Side-chain changes in a nanobody designed against a FeoA domain protein

The starting design was a nanobody modelled against a FeoA domain-containing protein from Simiduia, which it met mainly through two loops, CDR2 and CDR3. All structures and binding outcomes here were computed, not measured in the lab.

Target sequence: MTLDQLKIRQTARVVAINSNSQVLQSQCAQLGIAPGAPIEVMHKALGRGPMQAKVQGALYAIRPEDAANIEVALA

Starting nanobody: QVQLQESGGGLVQAGGSLRLSCAASGSTISNYDAGWYRQAPGKQRELVAAIETDGGADYANSVKGRFTISRDNAANTVYLQMNSLKPEDTAVYYCNVGRFIGIFQLEEYWGQGTQVTVSS

Predicted structure:
Amino acid sequence: MTLDQLKIRQTARVVAINSNSQVLQSQCAQLGIAPGAPIEVMHKALGRGPMQAKVQGALYAIRPEDAANIEVALA
Amino acid sequence: QVQLQESGGGLVQAGGSLRLSCAASGSTISNYDAGWYRQAPGKQRELVAAIETDGGADYANSVKGRFTISRDNAANTVYLQMNSLKPEDTAVYYCNVGRFIGIFQLEEYWGQGTQVTVSS
């Protein structure tokens, strides 16, 4: 499943970053969004609005379209 | 840098209507998504309505059919038309605008809030 499919307050672990985008791959690595990392969705805006994810105690906003490239597995 | 000022709040009887305005200054907000949030005492802030740059709008289930979000880019302003108001709609209403400037970088601004009080 992908990060955009997590429900609010559902925790998971990152499996892979499934994108050819060097920017997404690099940004994820810099933030510790890498295979094995725990991740939780804290909030979702309506529609195509931003999601809020928690990684290692820090909060990040992300578009659902970019979150769809982050493969996760339920913890 | 963007400054947001809400207006149009106040006291209204149940069944009444109010129109909230969110006037932006400092920069145009036409490239920002916009939203209205509300917070009642002792509760978490909740998203009420959102409108995208292309005009696509979405609503919380509790306000669907009663509230309408709109934007006027020429006036640099976002609106919330609130009809059929209920005492449960009593809250401070906050305007928000946001856009992504990177994959994880949201440029976001908030207003100071306007009180809406619905009496029975």

Residues are numbered sequentially along each chain, not by an antibody scheme. In the binder's CDR2, Glu52 and Asp54 formed salt bridges with target Arg48, and Asp58 lay against target Leu46 and Gly47. The binder's framework residue Leu47 rested on the same target loop. In CDR3, Phe100 covered target Pro50, Ala61, Ile62 and Arg63, while Ile103 met target Val23, Leu24 and Asp66. Binder Phe104 sat in a largely hydrophobic patch around target Leu31, Ile33 and Ile62, and binder Leu106 touched target Ala61.

The first variant had leucine in place of Glu52, serine in place of Asp58 and tryptophan in place of Phe100. Put simply, these changes made predicted binding far weaker. The binder could no longer be placed confidently, so lost acidic contacts in CDR2 could not be separated from added bulk in CDR3 as the cause.

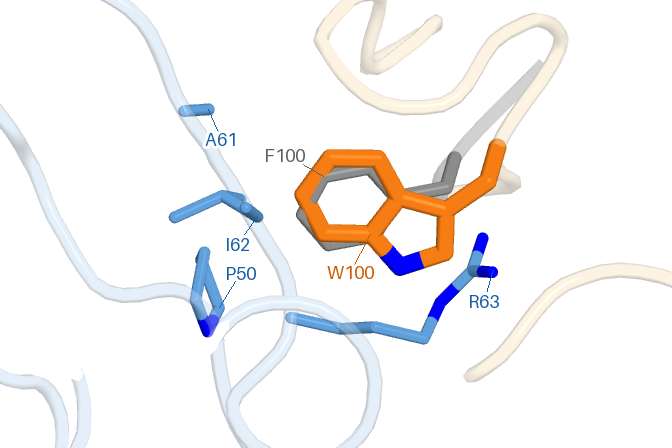
Tryptophan in place of Phe100 near target Pro50, Ala61, Ile62 and Arg63, with the old side chain gray, the new one orange and target residues blue. Here and below, any dashes link polar atoms that lie close in one sampled model; the description keeps to bonds found in a majority of the models.

The binder bearing arginine in place of Leu106 was predicted to engage the target more tightly than the starting design. Leucine had reached only target Ala61, whereas arginine lay against Pro50 as well. No salt bridge appeared, so the benefit probably came from reach: arginine's long carbon stem can pack while its charged tip stays in water. The change was kept.

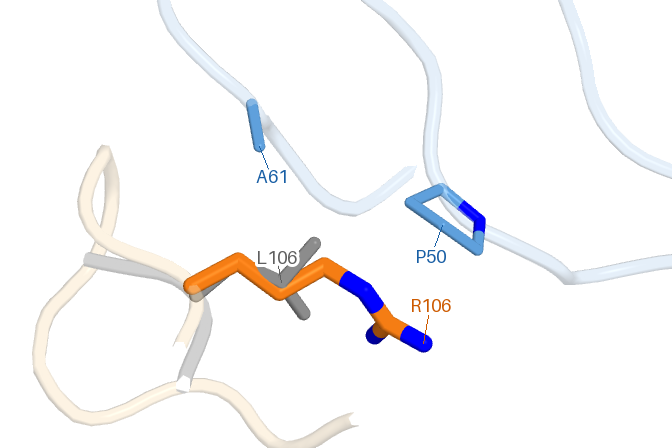
Arginine in place of Leu106, beside target Pro50 and Ala61.

With tyrosine in place of Asp58, lysine in place of Ile103 and tryptophan in place of Phe104, the modelled binder fell far short of the best design so far. No reliable arrangement emerged. A charged lysine beside target Val23 and Leu24 may have been costly, even with Asp66 nearby, but no single change could be blamed.

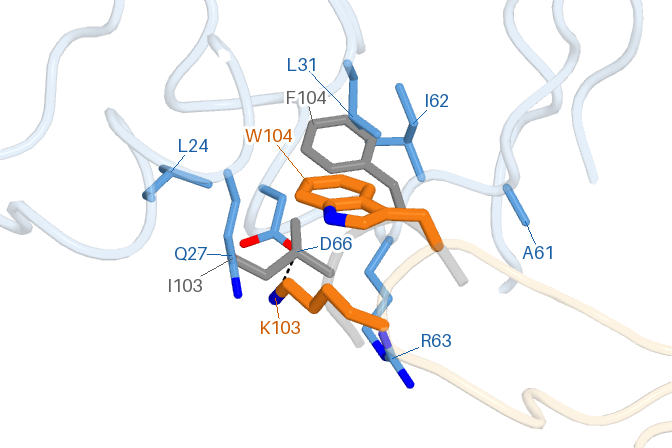
Tryptophan in place of Phe104 and lysine in place of Ile103, near target Leu24, Leu31, Ile62 and Asp66.

The variant with tyrosine in place of Glu52 showed better predicted binding. In the best design so far, the glutamate had lost its original salt bridge and only grazed target Arg48. Tyrosine lay against that arginine and hydrogen-bonded to the backbone of target Leu46. A flat ring tipped with a hydroxyl seemed well suited to a loop offering both a long side chain and accessible backbone. Tyr52 was carried forward with Arg106.

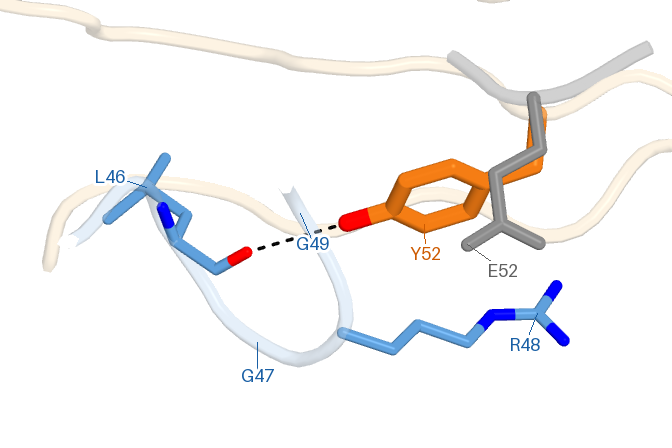
Tyrosine in place of Glu52, beside target Leu46, Gly47, Arg48 and Gly49.

Had valine in place of Gly56, serine in place of Tyr59 and leucine in place of Phe100 been adopted, predicted binding would have dropped sharply. The variant had no trustworthy position on the target. Gly56 and Tyr59 had made only marginal contact, so removing the ring from target Pro50 and its neighbours was a plausible cause, though not an isolated one.

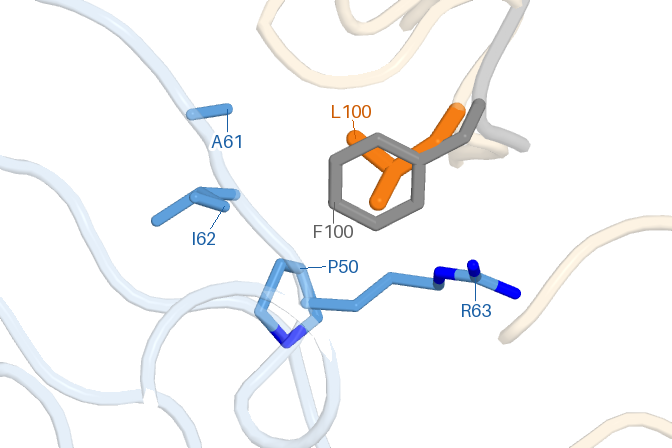
Leucine in place of Phe100, near target Pro50, Ala61, Ile62 and Arg63.

Proline in place of Gln105 made the binder stick far less tightly in the prediction. The glutamine had only brushed target Ala61, so its contacts did not explain why the complex became uncertain. Proline restricts the backbone and lacks an amide hydrogen, and it may have distorted CDR3 between Phe104 and Arg106.

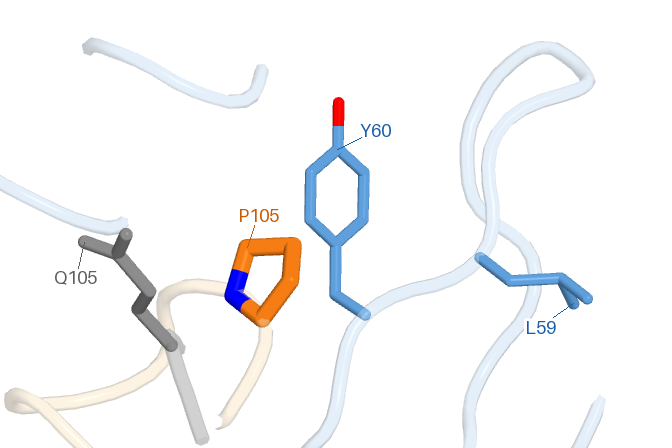
Proline in place of Gln105, with target Leu59 and Tyr60.

The binder bearing phenylalanine in place of Tyr52, serine in place of Tyr59 and tyrosine in place of Ile103 was expected to engage the target less tightly than the best design so far. Phe52 lay against target Arg48 and Gly49 but, lacking a hydroxyl, lost the hydrogen bond to Leu46. Ser59 stayed peripheral. Tyr103 kept isoleucine's partners and added hydrogen bonds to target Ser21 and Gln27. Extra contacts thus did not guarantee improvement, although each change's share remained unknown.

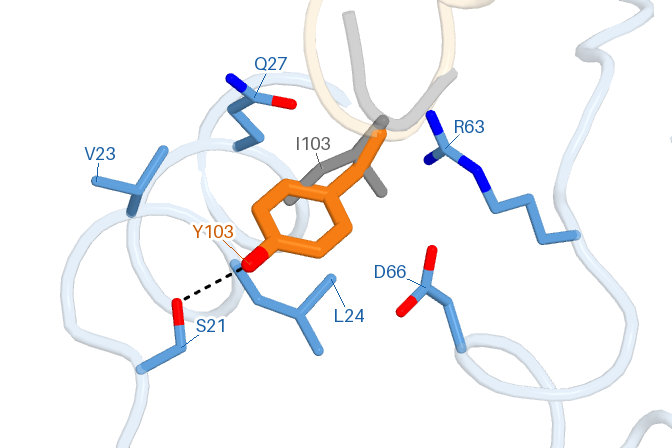
Tyrosine in place of Ile103, near target Ser21, Val23, Leu24, Gln27 and Asp66.

With phenylalanine in place of Asp58, the binder appeared to roughly match the best design so far in computed binding. The ring touched target Leu46 as well as Gly47, and binder Ile103 gained contact with target Gln27. However, binder Leu47 left target Ala45, and the hydrogen bond from binder Tyr52 moved from the backbone of target Leu46 to that of Arg48. Gains and losses seemed to cancel, and Asp58 stayed.

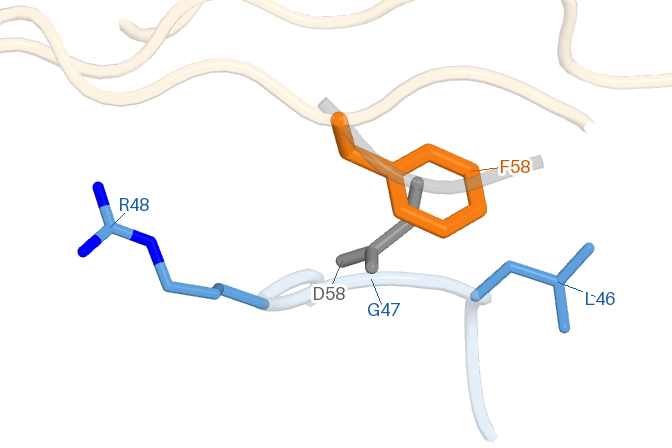
Phenylalanine in place of Asp58, beside target Leu46, Gly47 and Arg48.

The variant with glycine in place of Phe104 showed far poorer predicted binding. The ring had nestled among target Leu24, Gln27, Cys28, Leu31, Ile33, Tyr60 and Ile62, and without it no convincing complex formed. Glycine offers nothing to bury and also loosens a loop, so this single change suggested that position 104 served as an anchor.

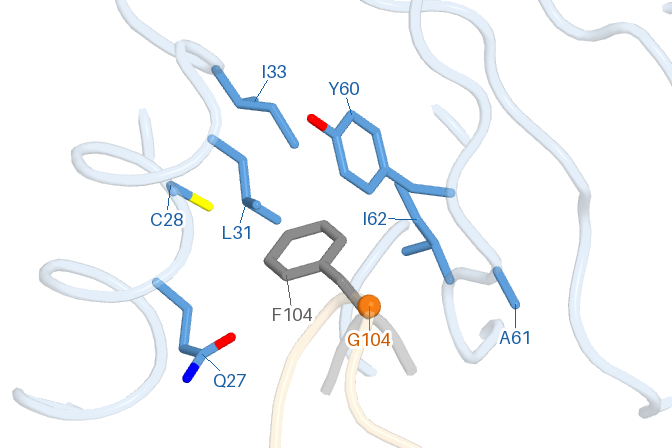
Glycine in place of Phe104, near target Cys28, Leu31, Ile33, Tyr60 and Ile62.

Had leucine in place of Phe100, serine in place of Ile103 and methionine in place of Phe104 gone ahead, the best design so far would have been much the better predicted binder. The variant's placement was unresolved. Trading both rings for nonaromatic chains, and isoleucine for a small polar residue, probably stripped too much shaped hydrophobic surface from CDR3.

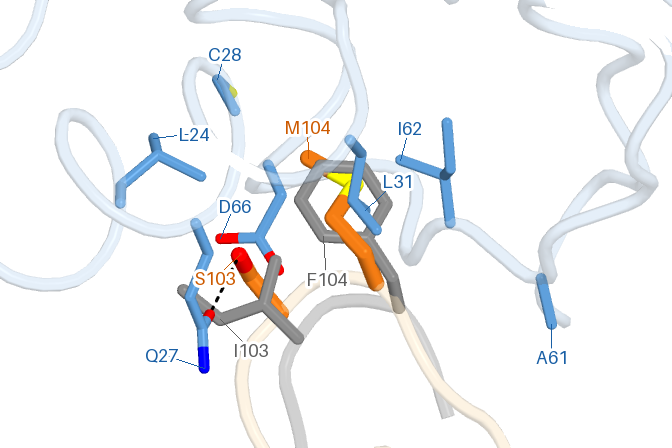
Methionine in place of Phe104 and serine in place of Ile103, near target Leu24, Leu31, Ile62 and Asp66.

Put simply, isoleucine in place of Tyr52 made the modelled binder stick far less tightly. It lost the hydrogen bond to target Leu46 and scarcely reached Arg48. Hydrophobicity alone was apparently not enough here, since a short, branched side chain offered neither tyrosine's flat face nor its hydroxyl.

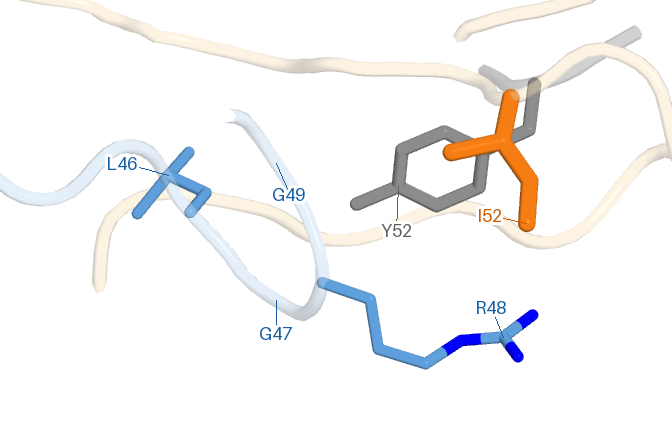
Isoleucine in place of Tyr52, beside target Leu46, Gly47, Arg48 and Gly49.

The binder bearing tyrosine in place of Gly56, glutamate in place of Phe100 and tryptophan in place of Phe104 was predicted to engage the target far less tightly than the best design so far. Its contacts were too uncertain to read. Glutamate may have been a poor substitute for a ring covering target Pro50 and Ile62, despite the nearby Arg63, but the other changes could also have contributed.

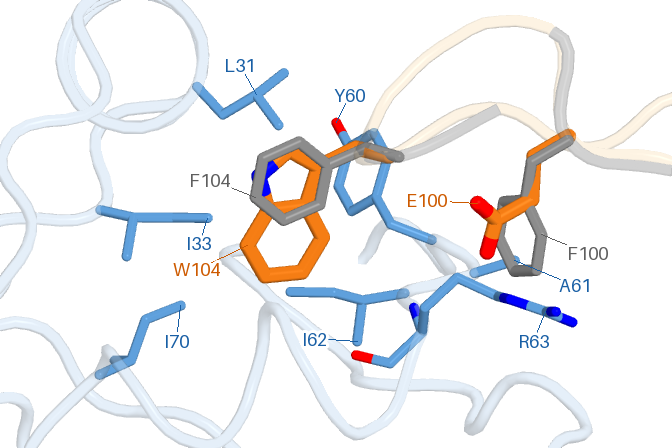
Tryptophan in place of Phe104 and glutamate in place of Phe100, near target Leu31, Ile62, Arg63 and Ile70.

With serine in place of Thr28, valine in place of Gly56 and tryptophan in place of Phe104, the binder was predicted to outbind the best design so far. Tryptophan gave up target Leu24 but kept phenylalanine's other partners and reached Leu3 and Ile70, while its backbone hydrogen-bonded to that of target Ala61. Binder Ile103 also gained contact with target Gln27 and Ile62.

Binder position 28 still made no steady contact, and position 56 still only skimmed target Arg48. The larger ring was therefore the likeliest contributor, though it was not tested alone, and the earlier losses with Trp104 probably owed more to its companion changes. All three changes were kept.

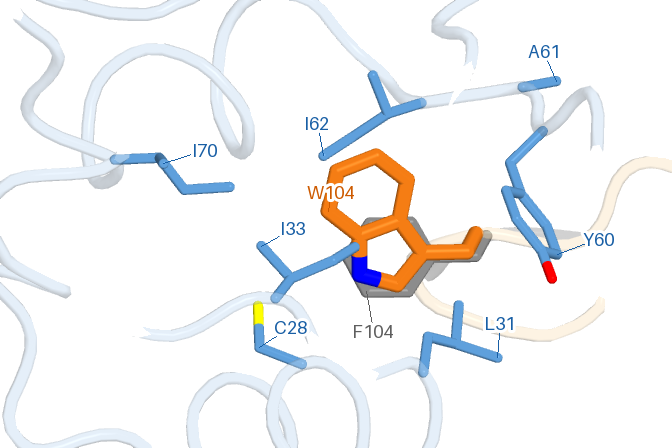
Tryptophan in place of Phe104, among target Cys28, Leu31, Ile33, Tyr60, Ala61, Ile62 and Ile70.

Had leucine in place of Ile29, valine in place of Trp104 and tyrosine in place of Arg106 been adopted, computed binding would have been far weaker. No dependable complex was found. Valine was probably too small for the space tryptophan had filled, consistent with the glycine result, although effects from the other changes could not be excluded.

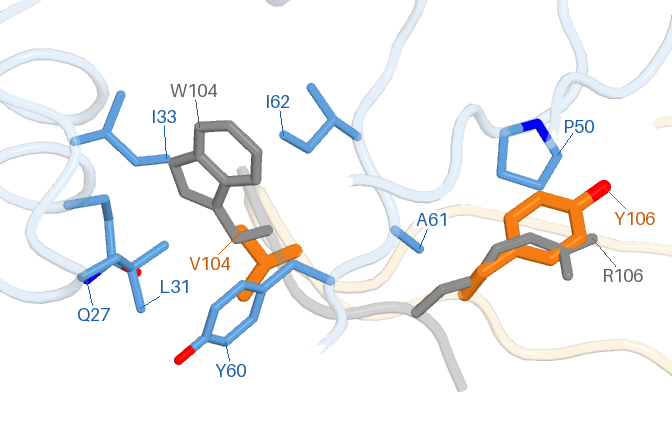
Valine in place of Trp104 and tyrosine in place of Arg106, near target Leu31, Pro50, Ala61 and Ile62.

Methionine in place of Asp54 made the binder's predicted hold much weaker. Aspartate had formed a salt bridge with target Arg48, which the uncharged methionine hardly touched. Binder Asp58 gained a hydrogen bond to that arginine's backbone, but this apparently could not replace the charge pairing.

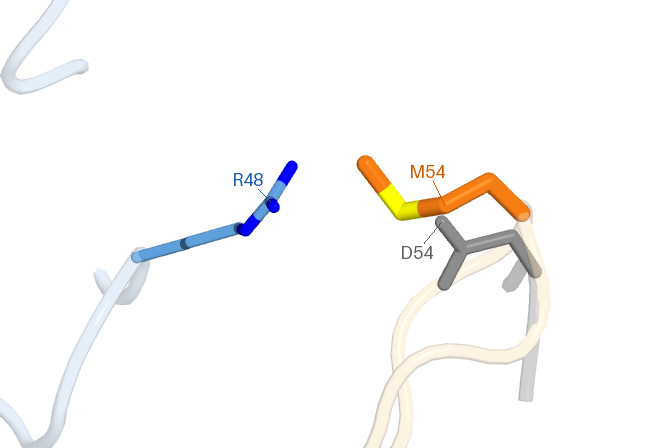
Methionine in place of Asp54, beside target Arg48.

The binder bearing lysine in place of Ala50, glutamine in place of Phe100 and glutamate in place of Gly102 was expected to engage the target far less tightly than the best design so far. Where it would sit was unclear. Ala50 had made no steady contact, and Gly102 had only grazed target Gln27 and Arg63. Losing Phe100 was again a suspect, as was putting long, charged side chains where small residues had been.

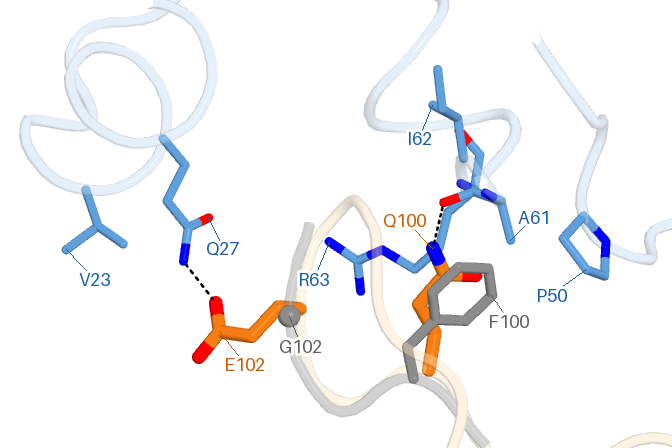
Glutamine in place of Phe100 and glutamate in place of Gly102, near target Gln27, Pro50, Ala61 and Arg63.

With asparagine in place of Asp58, the binder appeared to underperform the best design so far in the prediction. Aspartate had by then only skirted target Leu46, Gly47 and Arg48, whereas asparagine rested on Leu46, so the contacts did not explain the loss. Removing a negative charge near target Arg48 may have weakened a longer-range attraction.

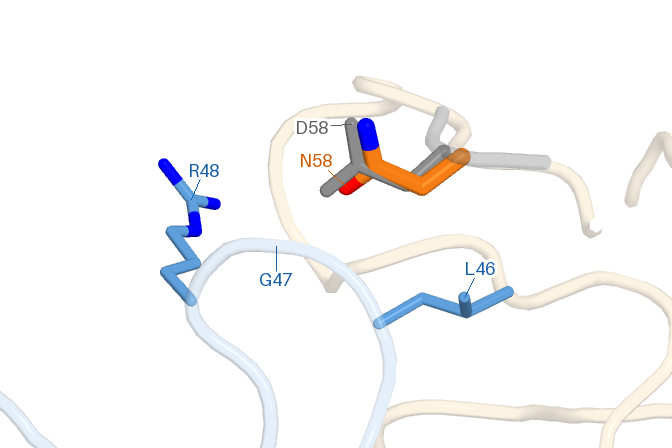
Asparagine in place of Asp58, beside target Leu46, Gly47 and Arg48.

The best design overall carried Ser28, Tyr52, Val56, Trp104 and Arg106. It was predicted to bind far better than the starting design, and its interface was modelled with confidence.

Final nanobody: QVQLQESGGGLVQAGGSLRLSCAASGSSISNYDAGWYRQAPGKQRELVAAIYTDGVADYANSVKGRFTISRDNAANTVYLQMNSLKPEDTAVYYCNVGRFIGIWQREEYWGQGTQVTVSS

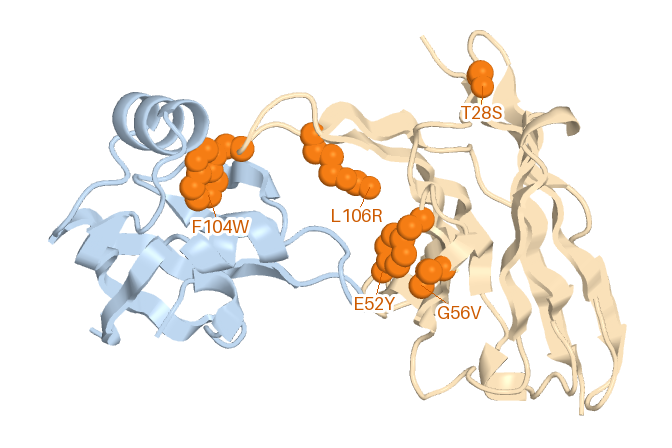
The final complex, with the target pale blue, the binder pale orange and the side chains that differ from the start as orange spheres.

The predictions favored a binder that held two parts of this target. On the hydrophobic surface between the target's helices and strands, they favored a large aromatic residue at binder position 104, with tryptophan in the best design, supported by Phe100 and Ile103. Every variant replacing either supporting residue fared worse, though always alongside other changes. At binder position 106, arginine was preferred to leucine, probably for its reach to target Pro50.

At the target loop around Arg48, the predictions favored a ring with a hydroxyl at binder position 52 and a negative charge at 54, with framework Leu47 packed alongside. Binder position 58 accepted aspartate or phenylalanine better than asparagine. The clearest things to avoid were removing the side chain at 104, proline at 105, isoleucine at 52 and giving up the salt bridge from Asp54.